# Refining a nanobody against a histidine phosphatase

The starting design is a nanobody that rests its CDR1, its CDR3 and part of its framework on a histidine phosphatase family protein from Actinomycetota.

Target sequence: MQLLLIRHGQSANNQVEAETGHGRDRVPDPHLTDLGRRQAQRLADHVAAGALPRPEVLFTSLMHRAVETAAPLAHALDLPLRGHTLLHEVNGVYTGAYTGLSTRGTPVPGSPAAVLHGITDRLQWPADADADGWYRRPFELPGDAWARALAVAAEFRDRFGDSGTTVGMVTHAWFSQYLLRALADWPPADDGDLPTWLELGNTGNVLVELDGVPGQARVLWLNRLDHLRPDELSS

Starting design: EVQLVESGGGLVQPGGSLRLSCAASGGTIGFYEIGWFRQAPGKEREFVAAIKTSLGTTAYADSVKGRFTISADNSKNTAYLQMNSLKPEDTAVYYCAKRYADVWDDWGQGTLVTVSS

Backbone model:
């Protein structure tokens, strides 16, 4: 299989971070900025033009910014957009993490199916998600993020690993750190610590070739951004 | 199991200076963002300064701009807060933390700074 792994476009939280240097005013499930919407459309056009491998199957995180990023691509490819409960960013969906010395966020359910279907009618709601909110787990720790990445890597390798299928996946910068490591049998340090960082800009993409052998992965590129103009780059 | 240990707190007169250290063990500060926060008695914890250690990009609370400077030494796995022109209002316990995505975590135990004449 080939996996085209895509980070979502610029979100409102990414923009606040870039402007202030901190995340004090973050929201739990941010939308794309106008720049983020342009980045998503540029990516969709680039794939449709044959400049990137064409996904035959398309998955997305259920975080609002990921569904918004995936929607133009699903439209351009005339594909169902498959929602997936395990492709979300590390920590999950939460409030309040910027406060208190025991600095864990309070988990919130994530957007209802009706809200996310409002972004695109191509969205297929996963059978294991509650229609009133897809995130029903505790605040996620780094070790739990690693365990989730191992589960996702095993799932996609089992479903597609022995096939010639090209799979598209819209996900997040921090989760991609763990997922790429899980695919490559390259575990993080103790407690999910990341001594090495794999840079991935907004709508940046990674191409990974997988065979049927667990832990066998071939990274063909990291952080490809040639669909964007220089003034459309963001992190 | 990253552990952060603050040091360098103490008693200082108004207009004086202190340098706080945030030493990391069990993990790296490498590309991570390190932040300083403070909590005065009876008040909420507030942001003071942050640095993205790989980029050298800094941010400051308005109350400390021009007086405080955050820095990092990756070879020593340590971040620093240089505090100049100290005021009685700067009296607090100062904490450092390491950022994981959008969350401040791995908090140290704090170091007390008292600014008093």
């Amino acid at each position: 299989m080939q996996l085209l792994l895509i980070r979502h476009g610029q979100s409102a939280n990414n923009q606040v971070e870039a402007e202030t240097g901190h995340g004090r005013d973050r929201v739990p499930d941010p939308h794309l900025t106008d720049l983020g919407r342009r980045q998503a459309q540029r990516l969709a056009d680039h794939v449709a033009a044959g400049a990137l491998p064409r996904p035959e199957v398309l998955f997305t995180s259920l975080m609002h910014r990921a569904v918004e990023t995936a929607a133009p691509l699903a439209h351009a490819l005339d594909l169902p957009l498959r929602g997936h409960t395990l492709l979300h960013e590390v920590n999950g969906v939460y409030t309040g993490a910027y406060t208190g010395l025991s600095t864990r966020g309070t988990p919130v359910p994530g957007s209802p199916a009706a809200v996310l279907h409002g972004i695109t009618d191509r969205l297929q709601w996963p059978a294991d998600a509650d229609a009133d909110g897809w995130y029903r787990r505790p605040f996620e720790l780094p070790g739990d993020a690693w365990a989730r990445a191992l589960a996702v890597a095993a799932e996609f390798r089992d479903r597609f690993g022995d096939s010639g299928t090209t799979v598209g996946m819209v996900t997040h910068a921090w989760f991609s750190q763990y997922l790429l490591r899980a695919l490559a049998d390259w575990p993080p340090a103790d407690d999910g610590d990341l001594p090495t960082w794999l840079e991935l800009g907004n709508t940046g993409n990674v191409l990974v070739e997988l065979d049927g052998v667990p832990g066998q992965a071939r990274v063909l590129w990291l952080n490809r951004l040639d669909h964007l103009r220089p003034d459309e780059l963001s992190s | 199991e990253v552990q952060l240990v603050e040091s360098g707190g103490g008693l200082v007169q108004p207009g004086g200076s202190l340098r706080l250290s945030c030493a990391a063990s069990g993990g790296t500060i490498g590309f991570y963002e390190i932040g300083w926060f403070r909590q005065a008695p009876g008040k909420e914890r507030e942001f003071v300064a942050a640095i993205k250690t790989s980029l050298g990009t800094t941010a400051y609370a308005d109350s400390v701009k021009g007086r405080f400077t955050i820095s990092a030494d990756n070879s020593k796995n340590t971040a620093y807060l240089q505090m100049n022109s100290l005021k009685p209002e700067d009296t607090a316990v100062y904490y450092c933390a390491k950022r994981y995505a959008d969350v401040w975590d791995d908090w140290g135990q704090g170091t007390l700074v008292t600014v008093s004449s």

Residues are numbered sequentially along each chain, not by an antibody scheme. CDR1 lies along the target loop from Asp193 to Trp197. CDR3 covers target Trp174 and forms salt bridges with target Glu17, Arg26 and Asp193. CDR2 touches target Gly21, while the framework leans on target His22, Tyr98 and Leu101.

All structures and shifts in binding here come from computation, not experiment. Each trial modifies the baseline, the best design so far.

## Around target Trp174

Q: What does A101S do in CDR3?

A: Predicted binding is about the same, so the baseline stays. Serine sits against target Trp174 as alanine does, and its hydroxyl finds no hydrogen-bond partner on the target.

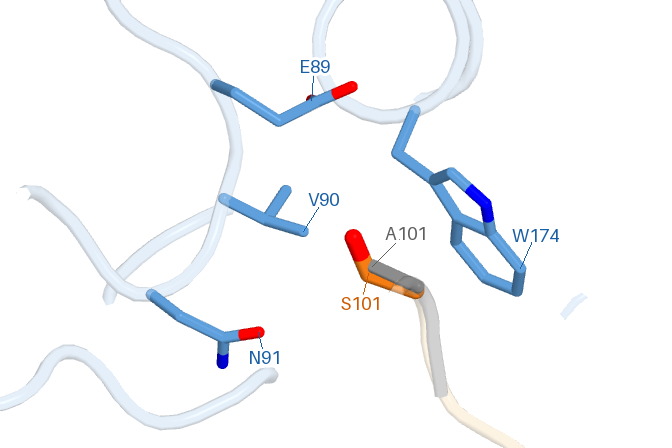
A101S beside target Val90, Asn91 and Trp174, with the old side chain gray, the new one orange and target residues blue. Dashes in these pictures mark polar contacts in a single prediction; a bond that most other predictions lack is treated as absent in the text.

Q: What about A101I at the same position?

A: This change is predicted to impair binding. Isoleucine reaches target Val90 as well as Trp174, but binder Tyr100 loses Val90, and framework contacts with target His22 and Tyr98 disappear. Since serine is tolerated, the site probably lacks room for a bulky, branched side chain.

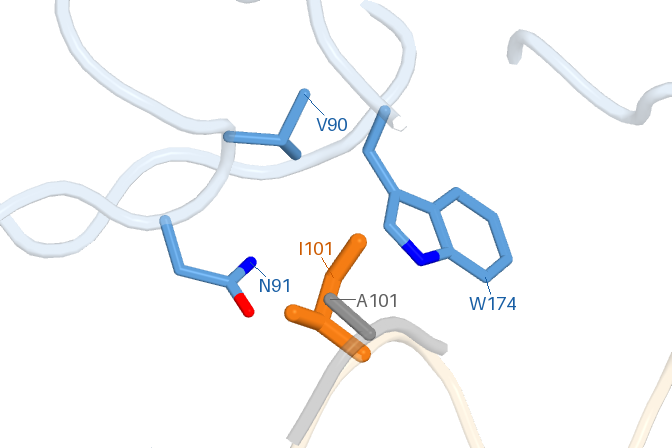
A101I next to target Val90, Asn91 and Trp174.

Q: How does F31W in CDR1 fare?

A: Predicted binding is stronger, and Trp31 joins the baseline. Phenylalanine lies against target Pro195, Thr196 and Trp197. Tryptophan trades Pro195 for Trp174 and Leu194 and hydrogen-bonds to the Leu194 backbone. Its broader ring, which carries an NH donor, plausibly suits a patch mixing hydrophobic side chains with exposed backbone.

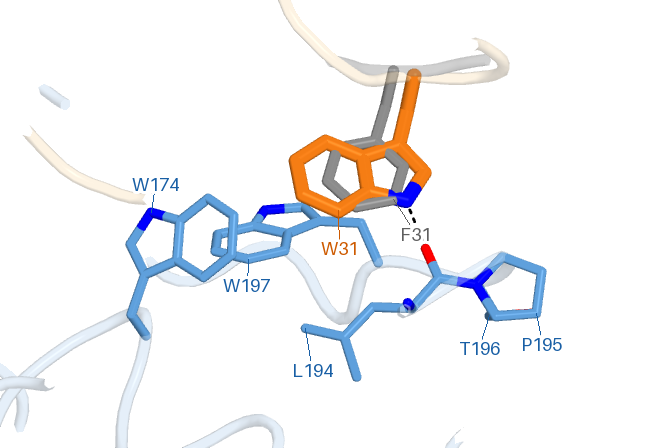
F31W among target Trp174 and Leu194 through Trp197.

## Target Glu17 and its neighbours

Q: What follows from R99Y in CDR3?

A: Predicted binding is weaker. Arginine forms a salt bridge with target Glu17, whereas tyrosine offers contact and a neutral hydrogen bond. Binder Lys52 also loses its bridge to Glu17. New backbone hydrogen bonds from binder Ala101 to target Asn91 and Tyr94 apparently cannot replace the charge pairing.

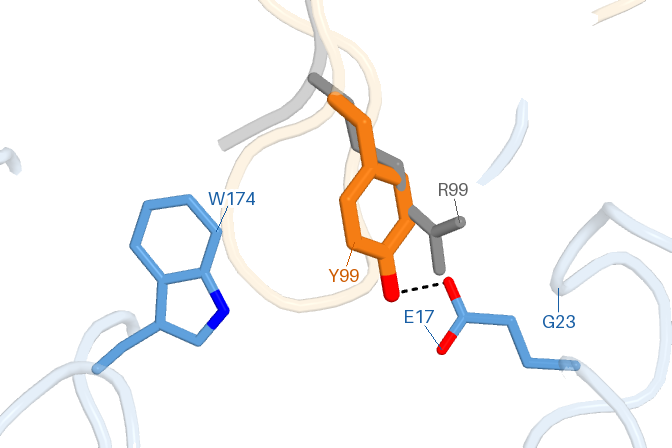
R99Y with target Glu17, Gly23 and Trp174.

Q: What is the effect of A59Y in CDR2?

A: It is predicted to improve binding and is carried forward. Alanine touches only target Gly21, while tyrosine extends over Thr20 too, probably because a flat ring fits this helix end. Elsewhere, binder Phe37 regains target Tyr98, and binder Trp104 hydrogen-bonds to the backbone of target His22.

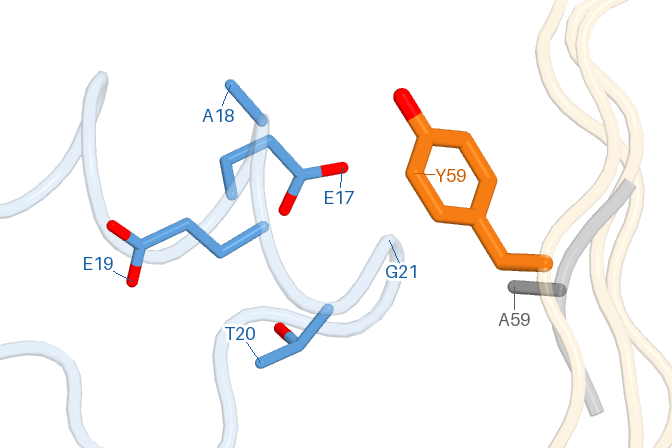
A59Y alongside target Glu17 through Gly21.

## Across the CDR contacts

Q: What happens when CDR3 takes V103W and D105S together?

A: Predicted binding hardly moves, and neither change is kept. Valine contacts target Tyr94 and Phe139. Tryptophan adds target Gly96, Ala97 and Thr103 through Gly105, with a hydrogen bond to the Thr103 backbone. Binder Asp105 only grazes that threonine, and serine makes no lasting contact. Binder Asp102 meanwhile stops packing against target Arg26, so gains and losses may cancel.

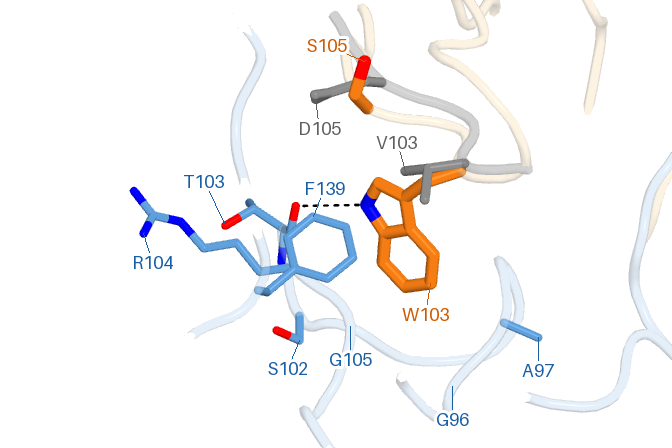
V103W and D105S near target Gly96, Ala97, Ser102 through Gly105, and Phe139.

Q: And V103I alone?

A: Predicted binding is essentially unchanged, so valine stays. Isoleucine meets the same target residues, Tyr94 and Phe139, and its extra carbon reaches nothing new.

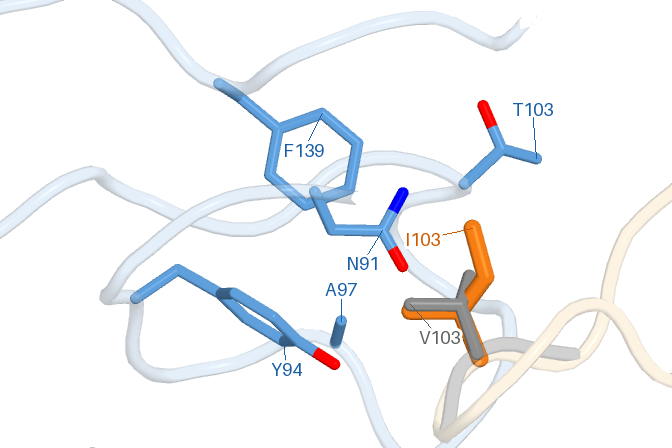
V103I with target Tyr94, Ala97, Thr103 and Phe139.

Q: How does the baseline respond to Y59E?

A: Predicted binding is much weaker. Glutamate keeps target Gly21 but loses Thr20, and binder Trp104 loses its hydrogen bond to target His22. Besides removing the ring, the change puts negative charge near target Glu17 and Glu19, which may repel it.

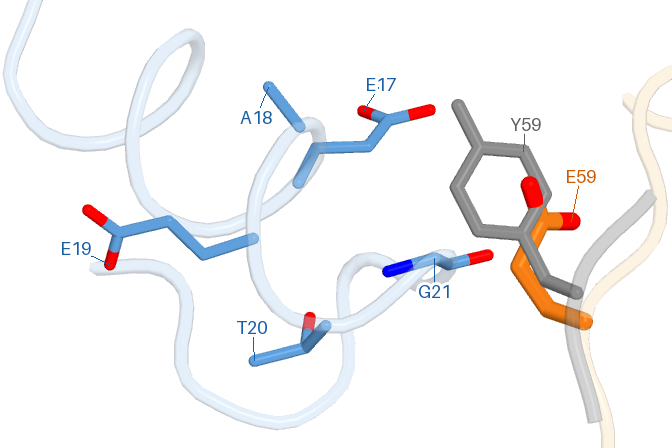
Y59E beside target Glu17 through Gly21.

Q: What does Y100R do in CDR3?

A: It is predicted to impair binding. Tyrosine nestles among target Val90, Asn91, Pro142, Trp174 and Tyr178, hydrogen-bonding to the last. Arginine abandons these for a salt bridge with target Asp193 and a hydrogen bond to the Asp191 backbone. Filling the largely hydrophobic pocket seems worth more than those polar links.

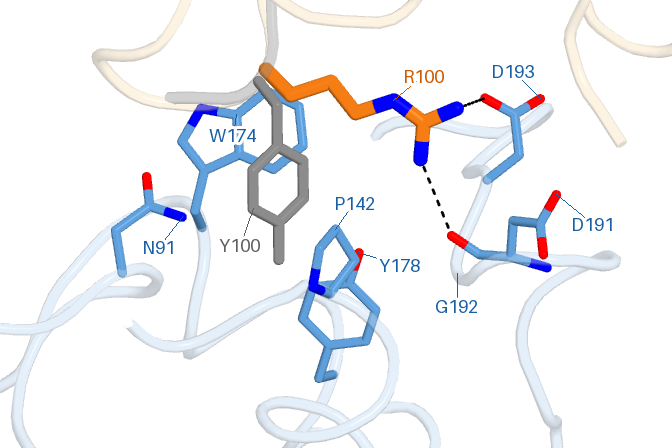
Y100R amid target Pro142, Trp174, Tyr178, Asp191 and Asp193.

Q: What comes of pairing G27S with W31P in CDR1?

A: Predicted binding stays level, and the baseline stands. Serine hydrogen-bonds to target Asp193, which glycine only brushes. In this baseline's model, binder Trp31 contacts target Thr196 and Trp197 and bonds to the Pro195 backbone, while proline simply rests on Pro195. The serine may offset the lost tryptophan, but neither change is tested alone.

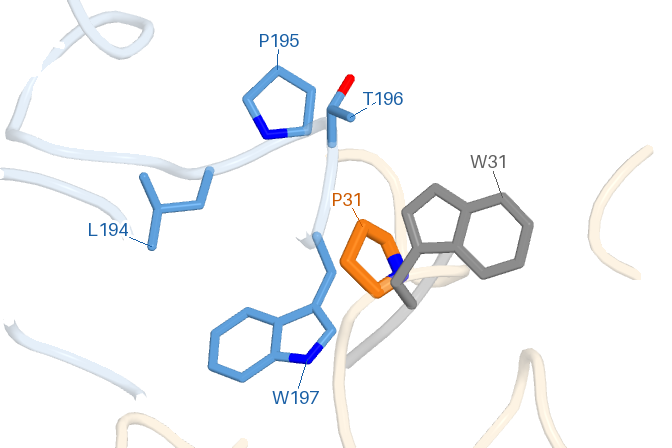
W31P against target Leu194 through Trp197.

Q: How do K98H and A101G fare together in CDR3?

A: The pair weakens predicted binding. Histidine loses lysine's salt bridge to target Asp193, and binder Tyr32 loses its hydrogen bond to the same residue. Glycine lacks the methyl that rests on target Trp174. Either change could be responsible.

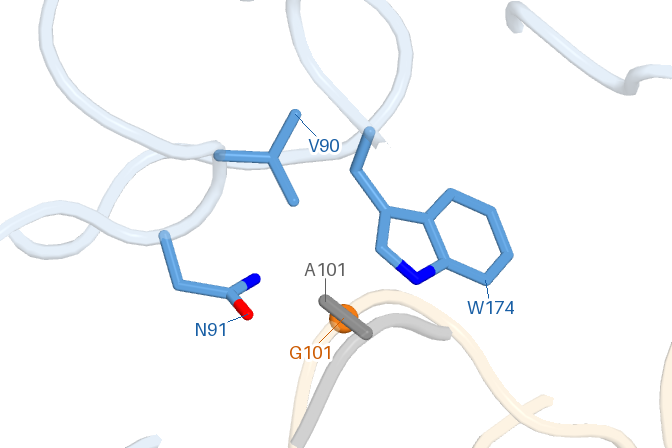
A101G near target Val90, Asn91 and Trp174.

Q: What about L55D in CDR2 combined with V103W?

A: Predicted binding is stronger, and both changes enter the baseline. Tryptophan keeps valine's contacts, adds target Ala97 and Thr103 through Gly105, and bonds to the Thr103 backbone. The framework gains contacts with target Tyr98 and Thr99, although binder Tyr100 loses target Val90, Asn91 and Tyr178.

Neither leucine nor aspartate at binder position 55 holds a contact with the target. Since V103W with D105S gives no predicted gain, tryptophan cannot take sole credit, and the contacts do not clearly explain the difference.

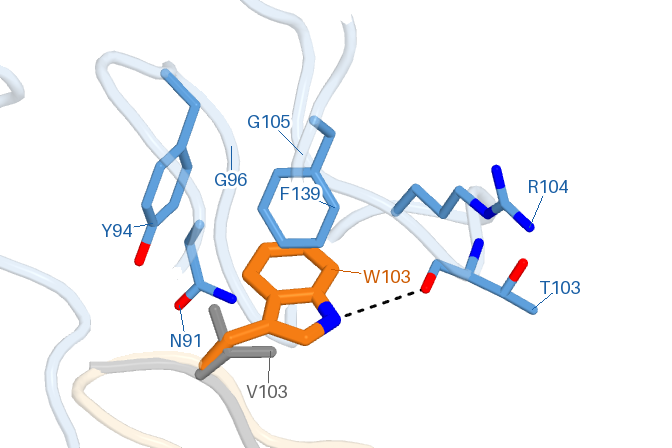
V103W with target Tyr94, Thr103, Arg104, Gly105 and Phe139.

## The target loops at Gly21 and Thr103

Q: What does R99T do to this baseline?

A: Binding is predicted to be weaker. Arginine now both pairs with target Glu17 and hydrogen-bonds to the Gly21 backbone. Short, neutral threonine does neither and only skims target Trp174. Binder Lys52 picks up a bridge to Glu17, apparently an incomplete substitute.

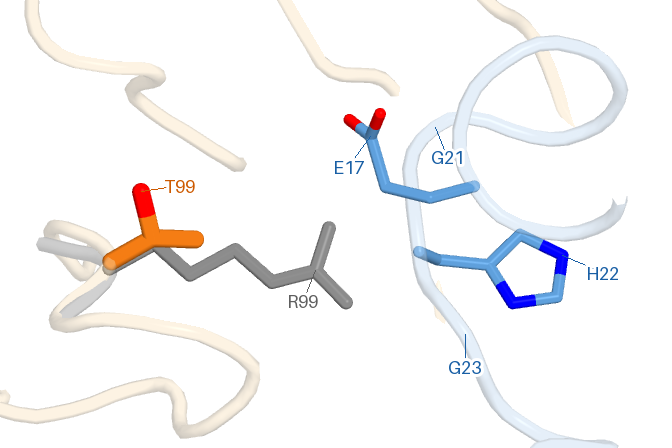
R99T near target Glu17 and Gly21 through Gly23.

Q: What results from Y59K plus R99V?

A: Together they are predicted to impair binding severely. Lysine keeps target Gly21 and bonds to the Ala18 backbone, but gives up tyrosine's contacts with Glu19 and Thr20. Valine loses both of arginine's links, and binder Trp104 loses its bond to target His22. Loosening several holds on one stretch may explain the size of the drop.

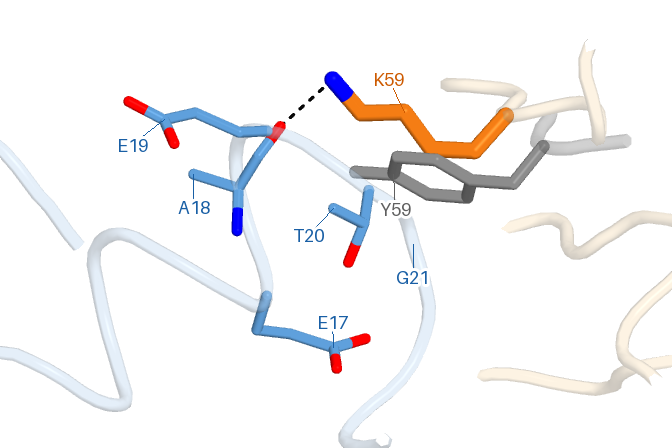
Y59K along target Glu17 through Gly21.

Q: How does A50P in CDR2 work out with R99A?

A: Predicted binding is far weaker. Binder position 50 has only glancing target contact either way, while Ala99 forfeits the links to target Glu17 and Gly21. The salt bridge from binder Glu44 to target Arg24 goes too, as does the Trp104 hydrogen bond. Proline may also distort its strand, though the two effects cannot be separated.

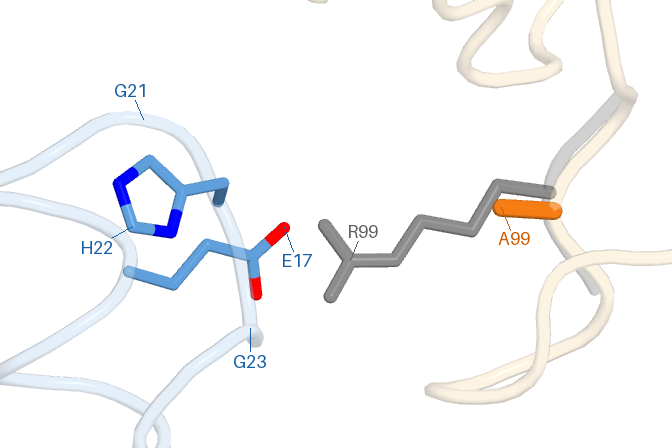
R99A with target Glu17 and Gly21 through Gly23.

Q: What do G27P in CDR1 and W103Y in CDR3 do together?

A: They sharply weaken predicted binding. Proline presses on target Asp193, which glycine scarcely meets. Tyrosine keeps target Thr103 and Phe139 and adds Asn91, but loses Tyr94, Ala97, Arg104, Gly105 and the backbone hydrogen bond. Binder Glu44 and Trp104 again lose their polar links. The smaller ring, a stiffened CDR1 or both could be the cause.

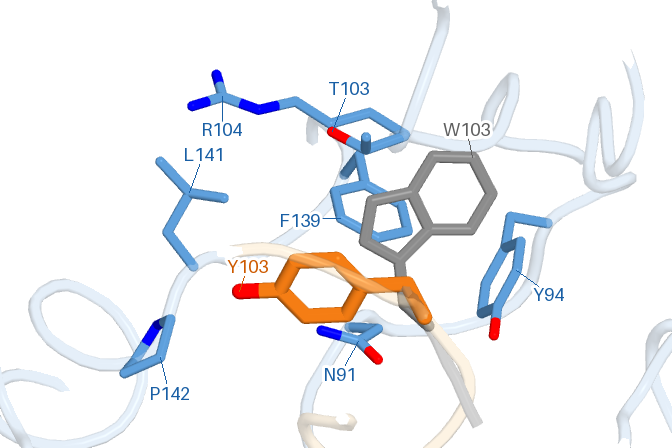
W103Y among target Asn91, Tyr94, Thr103 and Phe139.

## The interface as a whole

The best design carries F31W, L55D, A59Y and V103W. Its predicted binding is much stronger than the starting design's, and its interface is modelled with confidence.

Final design: EVQLVESGGGLVQPGGSLRLSCAASGGTIGWYEIGWFRQAPGKEREFVAAIKTSDGTTYYADSVKGRFTISADNSKNTAYLQMNSLKPEDTAVYYCAKRYADWWDDWGQGTLVTVSS

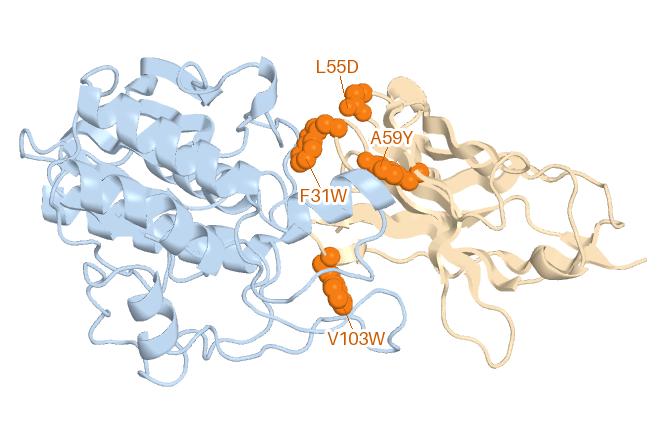
The final complex, with the target pale blue, the binder pale orange and side chains that differ from the start as orange spheres.

The predictions favor aromatic side chains on the binder: Trp31 by target Leu194 and Trp197, Tyr59 over target Glu19 through Gly21, and Tyr100 against target Pro142 and Trp174. Binder Trp103, spread across target Tyr94 and Phe139, is favored in combination with Asp55.

They also favor positive charge facing the target's acids, with binder Arg99 at target Glu17 and, less certainly, binder Lys98 at target Asp193. Binder position 101 is best kept small, as alanine or serine.

The changes they disfavor in the binder are an acid at position 59, bulk at 101, arginine in place of Tyr100, and neutral replacements for Arg99.